# Substitutions in an antibody Fv against the toxin CcdB

The target is the toxin CcdB from Pseudomonadota: MARFDIFRMGDALVLDCQADLLSDLPTRIVVPLLPKQKAPPAKKVLNPIFRIDQAEYVLATEFVACVDRRELGAWIGTLSHCERDVVGALNLLLTGF

The starting Fv, with VH and VL each numbered sequentially: VH: EVQLVESGGGLVQPGGSLRLSCAASGFTSSDYLVNWVRQAPGKGLEWVGQIIVSGSGSTTHYAESVKGRFTISRDDSKNSLYLQMNSLKTEDTAVYYCARNEGVPISGFLYWGQGTTVTVSS VL: DIVMTQTPLSLSVTPGQPASISCKSSQSLTLYETMTFLNWVLQKPGQSPQRLIYEASNRASGVPDRFSGSGSGTDFTLKISRVEAEDVGVYYCMQDWSPPTFGQGTKLEIK

All structures and outcomes here come from computation, and none has been measured in an experiment.

## Round 1: VL S98L

Leucine replaces VL S98, a CDR-L3 residue that only grazes target R8. S98L leaves the Fv a far weaker predicted binder, and the model cannot place it on CcdB with confidence. The serine's slight contact hardly explains this, though leucine may be too bulky here.

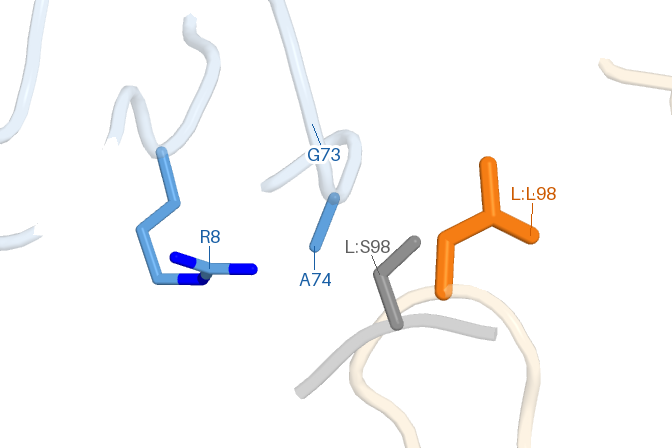
VL S98L overlaid on the template's pose, with the old side chain gray, the new one orange, and target R8, G73 and A74 blue. Throughout, dashed lines are the polar contacts of just the one model drawn; the discussion ignores those that don't recur across predictions.

## Round 2: VH P105G

In CDR-H3, VH P105 rests against target W75 and I76, and it becomes glycine. By the model's reckoning, this variant is a stronger binder than the starting design.

G105 forms a backbone-to-backbone hydrogen bond with target I76, and neighboring VH V104 now packs against target I52. Glycine has the backbone NH and flexibility that proline lacks, which probably lets the loop settle against the target's strand. This variant becomes the template.

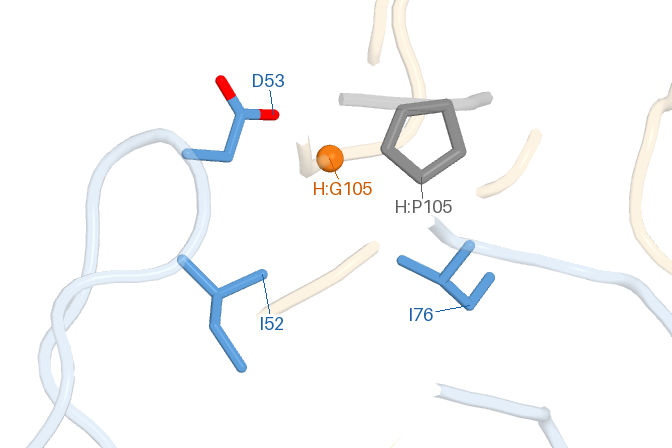
VH P105G near target I52, D53 and I76, with the old binder overlaid on the new pose.

## Round 3: VH G105S and VL S98M

Serine replaces VH G105, the backbone partner of target I76, while methionine replaces VL S98 beside target R8. The double variant may well bind far less tightly than the template, according to the model, which finds no reliable pose. Either larger side chain could cause crowding, and their effects cannot be separated.

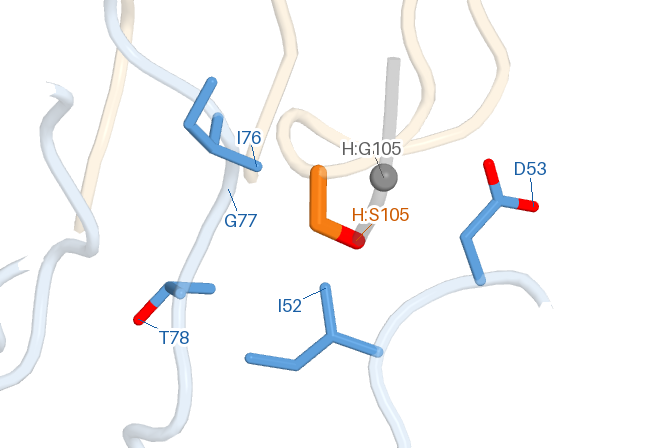
VH G105S overlaid on the template's pose near target I52, D53 and I76.

## Round 4: VH I52L

VH I52, in CDR-H2, packs against target W75 and is exchanged for leucine. For I52L, the model expects binding to fall sharply, and no convincing complex emerges. The two side chains are the same size but branch differently, so the fit against the tryptophan may depend on shape.

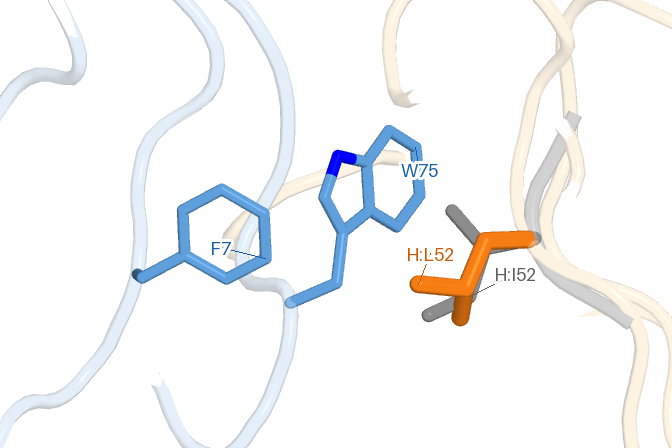
VH I52L overlaid on the template's pose near target F7 and W75.

## Round 5: VL Y32F

Phenylalanine replaces VL Y32 in CDR-L1. The tyrosine sits among target A12, L13, P35 and Y57. Its hydroxyl hydrogen bonds to the backbone of target L13 and L33, and its own backbone bonds to target K38.

Y32F leaves the Fv a much weaker predicted binder, with no dependable pose. Only the hydroxyl is removed, which suggests that its hydrogen bonds anchor the ring.

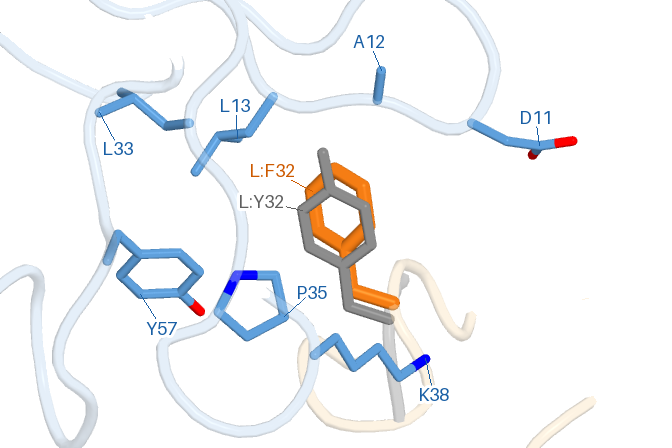
VL Y32F overlaid on the template's pose among target L13, L33, P35 and Y57.

## Round 6: VL L31F

Next door, VL L31 lies against target D11, A12 and L13, and it becomes phenylalanine. By the model's reckoning, the variant is a far weaker binder than the template, and its placement is uncertain. A broad, rigid ring may not fit where leucine does, and could disturb VL Y32.

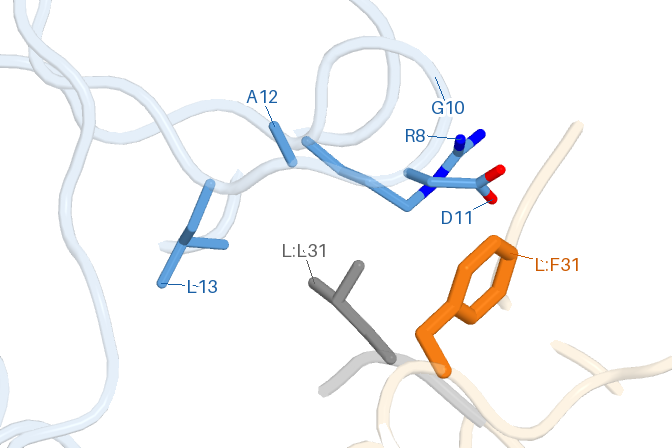
VL L31F overlaid on the template's pose near target D11, A12 and L13.

## Round 7: VH G103I

Isoleucine replaces VH G103, which brushes target W75, I76 and G77 from CDR-H3. Taken alone, G103I may well loosen predicted binding greatly. The model settles on no clear pose, perhaps because the loop passes too close to the target to accommodate a branched side chain.

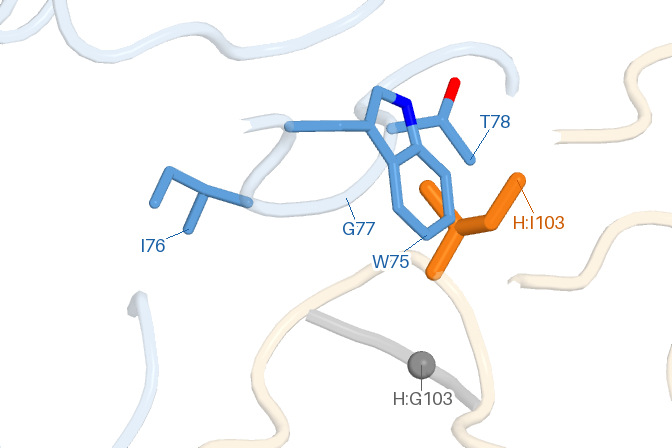
VH G103I overlaid on the template's pose near target W75, I76, G77 and T78.

## Round 8: VH G103L

The same glycine, alongside target W75 to G77, now becomes leucine. For G103L, the model expects binding to fall steeply, again without a trustworthy pose. Moving the branch away from the backbone does not help, so the position probably needs glycine's small size or its backbone freedom.

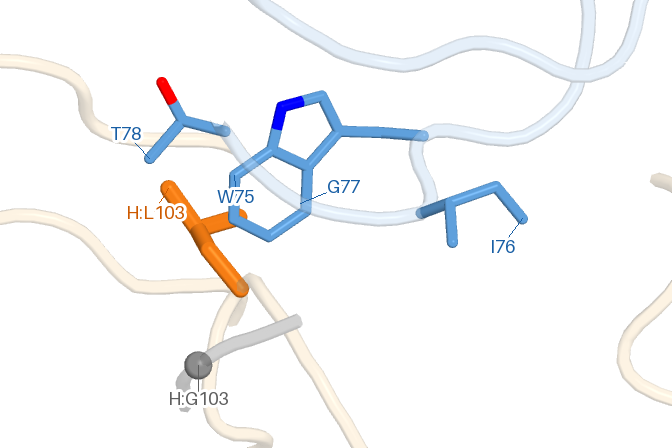
VH G103L overlaid on the template's pose near target W75, I76, G77 and T78.

## Round 9: VH G57S

VH G57, in CDR-H2, has no lasting contact with CcdB and is changed to serine. G57S leaves the Fv a stronger predicted binder.

The serine hydrogen bonds to the backbone of target M1. Its small polar side chain seems to add a hold on the target's N-terminus without demanding much room. G57S joins P105G in the template.

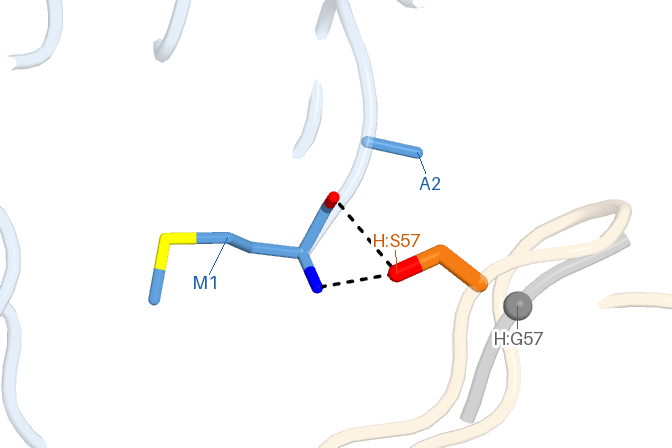
VH G57S beside target M1 and A2.

## Round 10: VH V104Y

Tyrosine replaces VH V104, the CDR-H3 residue resting on target I52. By the model's reckoning, this variant is a much weaker binder than the template. It cannot be placed reliably, and the likely difficulty is fitting a long aromatic side chain into a site that suits compact valine.

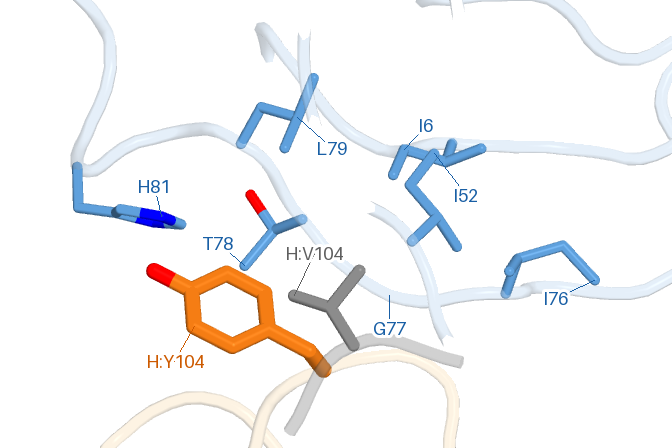
VH V104Y overlaid on the template's pose near target I6, I52 and I76.

## Round 11: VH D31S and VL Y32R

VH D31, which leans on target T78 from CDR-H1, becomes serine. Arginine replaces VL Y32, with its ring packing and its bonds to the backbone of target L13 and L33.

The model suggests this variant may well bind far less tightly than the template, and it offers no firm pose. Round 5 makes the lost tyrosine a plausible cause, but neither substitution is tested alone.

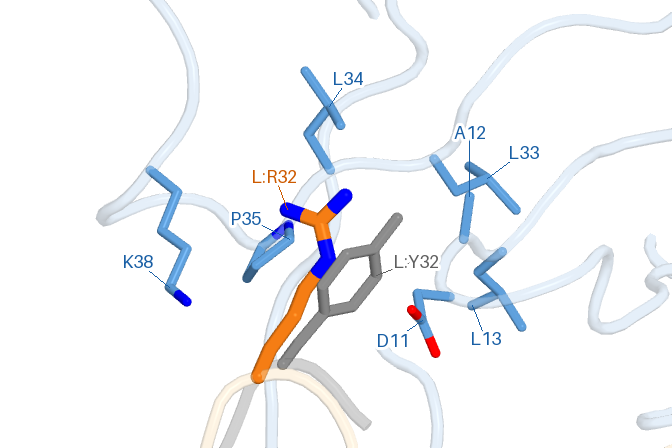
VL Y32R overlaid on the template's pose near target L13, L33, P35 and K38.

## Round 12: VH S58V and VL N58Y

Valine replaces VH S58, a CDR-H2 residue with no persistent target contact. Tyrosine replaces VL N58, which just reaches target Q54 from CDR-L2. For this pair, the model expects binding to rise.

VL Y58 packs against Q54, while VH V58 still makes no regular contact. The ring's broader surface is a plausible source of the gain, but an indirect contribution from the valine cannot be excluded. Both enter the template.

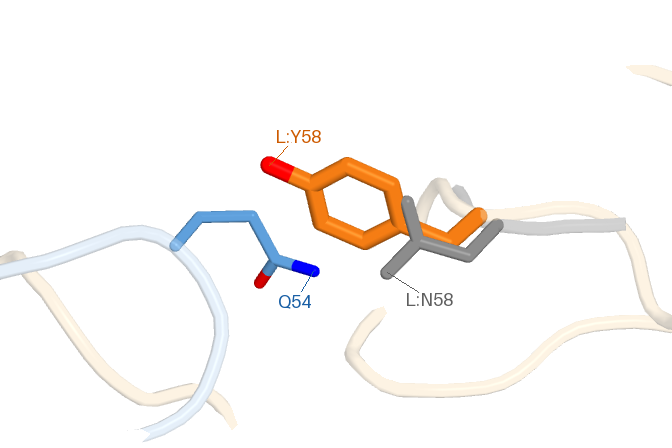
VL N58Y beside target Q54.

## Round 13: VH G105P

VH G105, bonded to the backbone of target I76, reverts to proline. G105P leaves the Fv a far weaker predicted binder.

The proline touches target I52, but the bond to I76 is gone. Also lost are VH V104's packing on target I52, VH I106's backbone bond to target D53, and VL M35's packing on target L13. As in round 2, glycine appears to help position the surrounding residues.

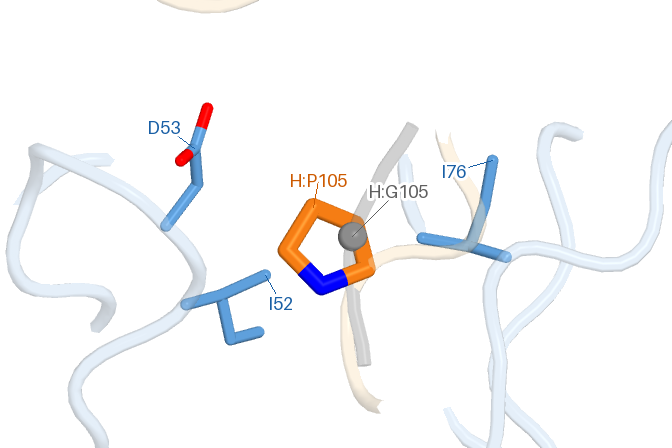
VH G105P near target I52, D53 and I76.

## Round 14: VH V104Y and VH G105P

Tyrosine replaces VH V104, which packs against target I52, and proline replaces VH G105, which bonds to target I76. By the model's reckoning, the variant is a far weaker binder than the template.

The Fv shifts on CcdB, and neither new residue keeps a stable contact. VH I106 loses its bond to target D53, while VL T34 and M35 lose their packing on target A55 and I52, respectively. Added bulk and a stiffer backbone probably keep CDR-H3 from seating.

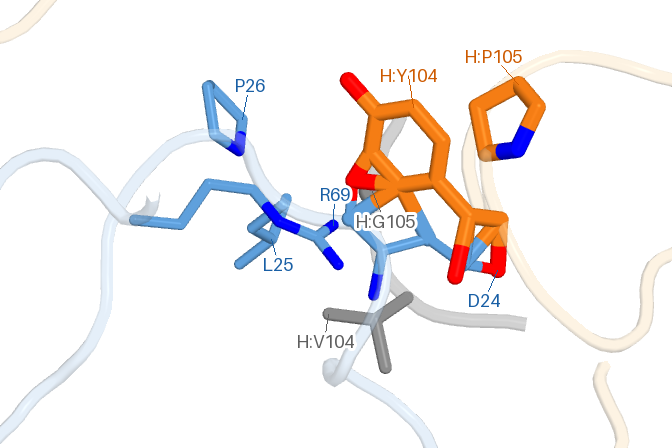
VH V104Y and G105P with target D24, L25, P26 and R69, the old binder overlaid on the new pose.

## Round 15: VH V104Y

VH V104, still against target I52, again becomes tyrosine, now as the only change to the round 12 template. Taken alone, V104Y may well make the Fv bind less tightly, though the predicted loss is milder than in round 10.

The tyrosine packs against target I52, D53 and I76 and hydrogen bonds to the backbone of target R51. However, VH T59 loses its bond to target M1, and VL T34 and M35 come away from target A55 and I52. The ring seems to gain its contacts at the expense of the wider interface, so valine stays.

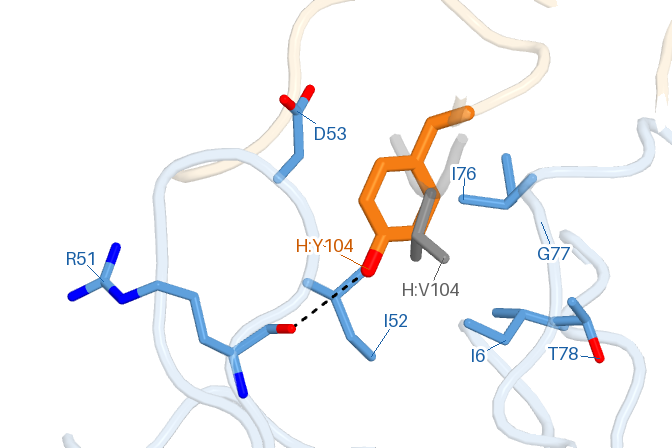
VH V104Y among target R51, I52, D53 and I76.

## Round 16: VL W97L

Leucine replaces VL W97, a CDR-L3 residue that packs against target R8 and hydrogen bonds to it through its own backbone. For W97L, the model expects binding to fall heavily, and it finds no credible pose. Tryptophan's flat aromatic face suits arginine, and leucine probably cannot provide the same support.

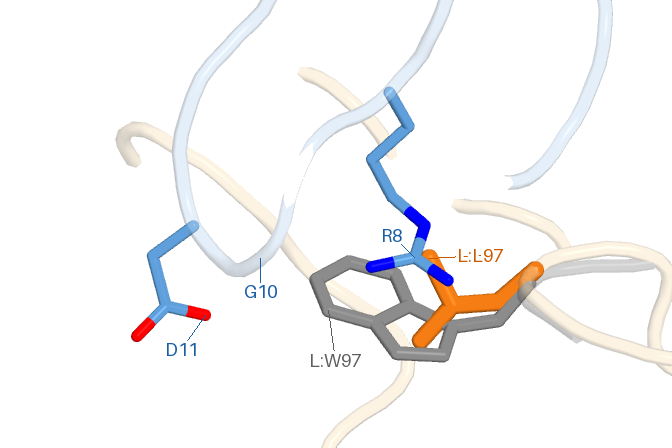
VL W97L overlaid on the template's pose near target R8, G10 and D11.

## Round 17: VH L110E

VH L110, at the base of CDR-H3, has no consistent target contact and becomes glutamate. L110E leaves the Fv a much weaker predicted binder.

The glutamate does not engage CcdB either. VH I106 gains packing on target I76 but loses its bond to target D53, while VH V104 and VL T34 lose their packing on target I52 and A55. The effect looks indirect, perhaps because a charge at the base reshapes the loop.

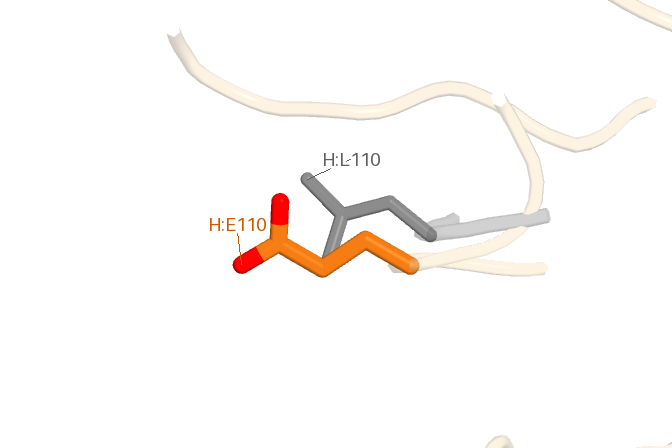
VH L110E, with no target residue close enough to be drawn.

## The resulting design

The best design of the series is the round 12 template, which carries VH G57S, S58V and P105G together with VL N58Y. It is predicted to bind far better than the starting Fv, and its interface is modelled with confidence.

Its sequence is: VH: EVQLVESGGGLVQPGGSLRLSCAASGFTSSDYLVNWVRQAPGKGLEWVGQIIVSGSSVTTHYAESVKGRFTISRDDSKNSLYLQMNSLKTEDTAVYYCARNEGVGISGFLYWGQGTTVTVSS VL: DIVMTQTPLSLSVTPGQPASISCKSSQSLTLYETMTFLNWVLQKPGQSPQRLIYEASYRASGVPDRFSGSGSGTDFTLKISRVEAEDVGVYYCMQDWSPPTFGQGTKLEIK

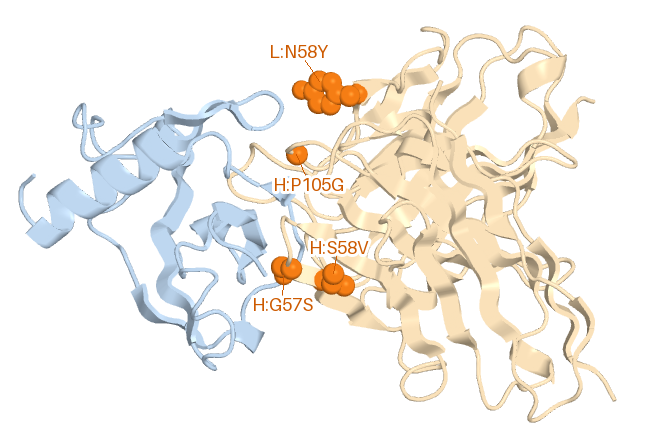
The whole final complex, with CcdB pale blue, the Fv pale orange, and side chains that differ from the start as orange spheres.

## What CcdB wants from a binder

The predictions favor a CDR-H3 that lies close against the target. That means glycine at VH 103, compact valine at VH 104 against target I52, and glycine at VH 105 for the backbone bond to target I76. Leucine is preferred to glutamate at VH 110, even without a direct contact.

In VL, they favor leucine at 31, tyrosine at 32 with its hydroxyl reaching the target backbone, and tryptophan at 97 against target R8. In CDR-H2, they favor isoleucine at VH 52 against target W75 and serine at VH 57 beside target M1. Tyrosine at VL 58, against target Q54, is favored in combination with valine at VH 58.

The changes to avoid, by these predictions, are proline at VH 105 and extra bulk at VH 103, VH 104, VL 31 or VL 98. Conservative substitutions also deserve caution, since moving a methyl branch at VH 52 or removing a hydroxyl at VL 32 sharply lowers predicted binding.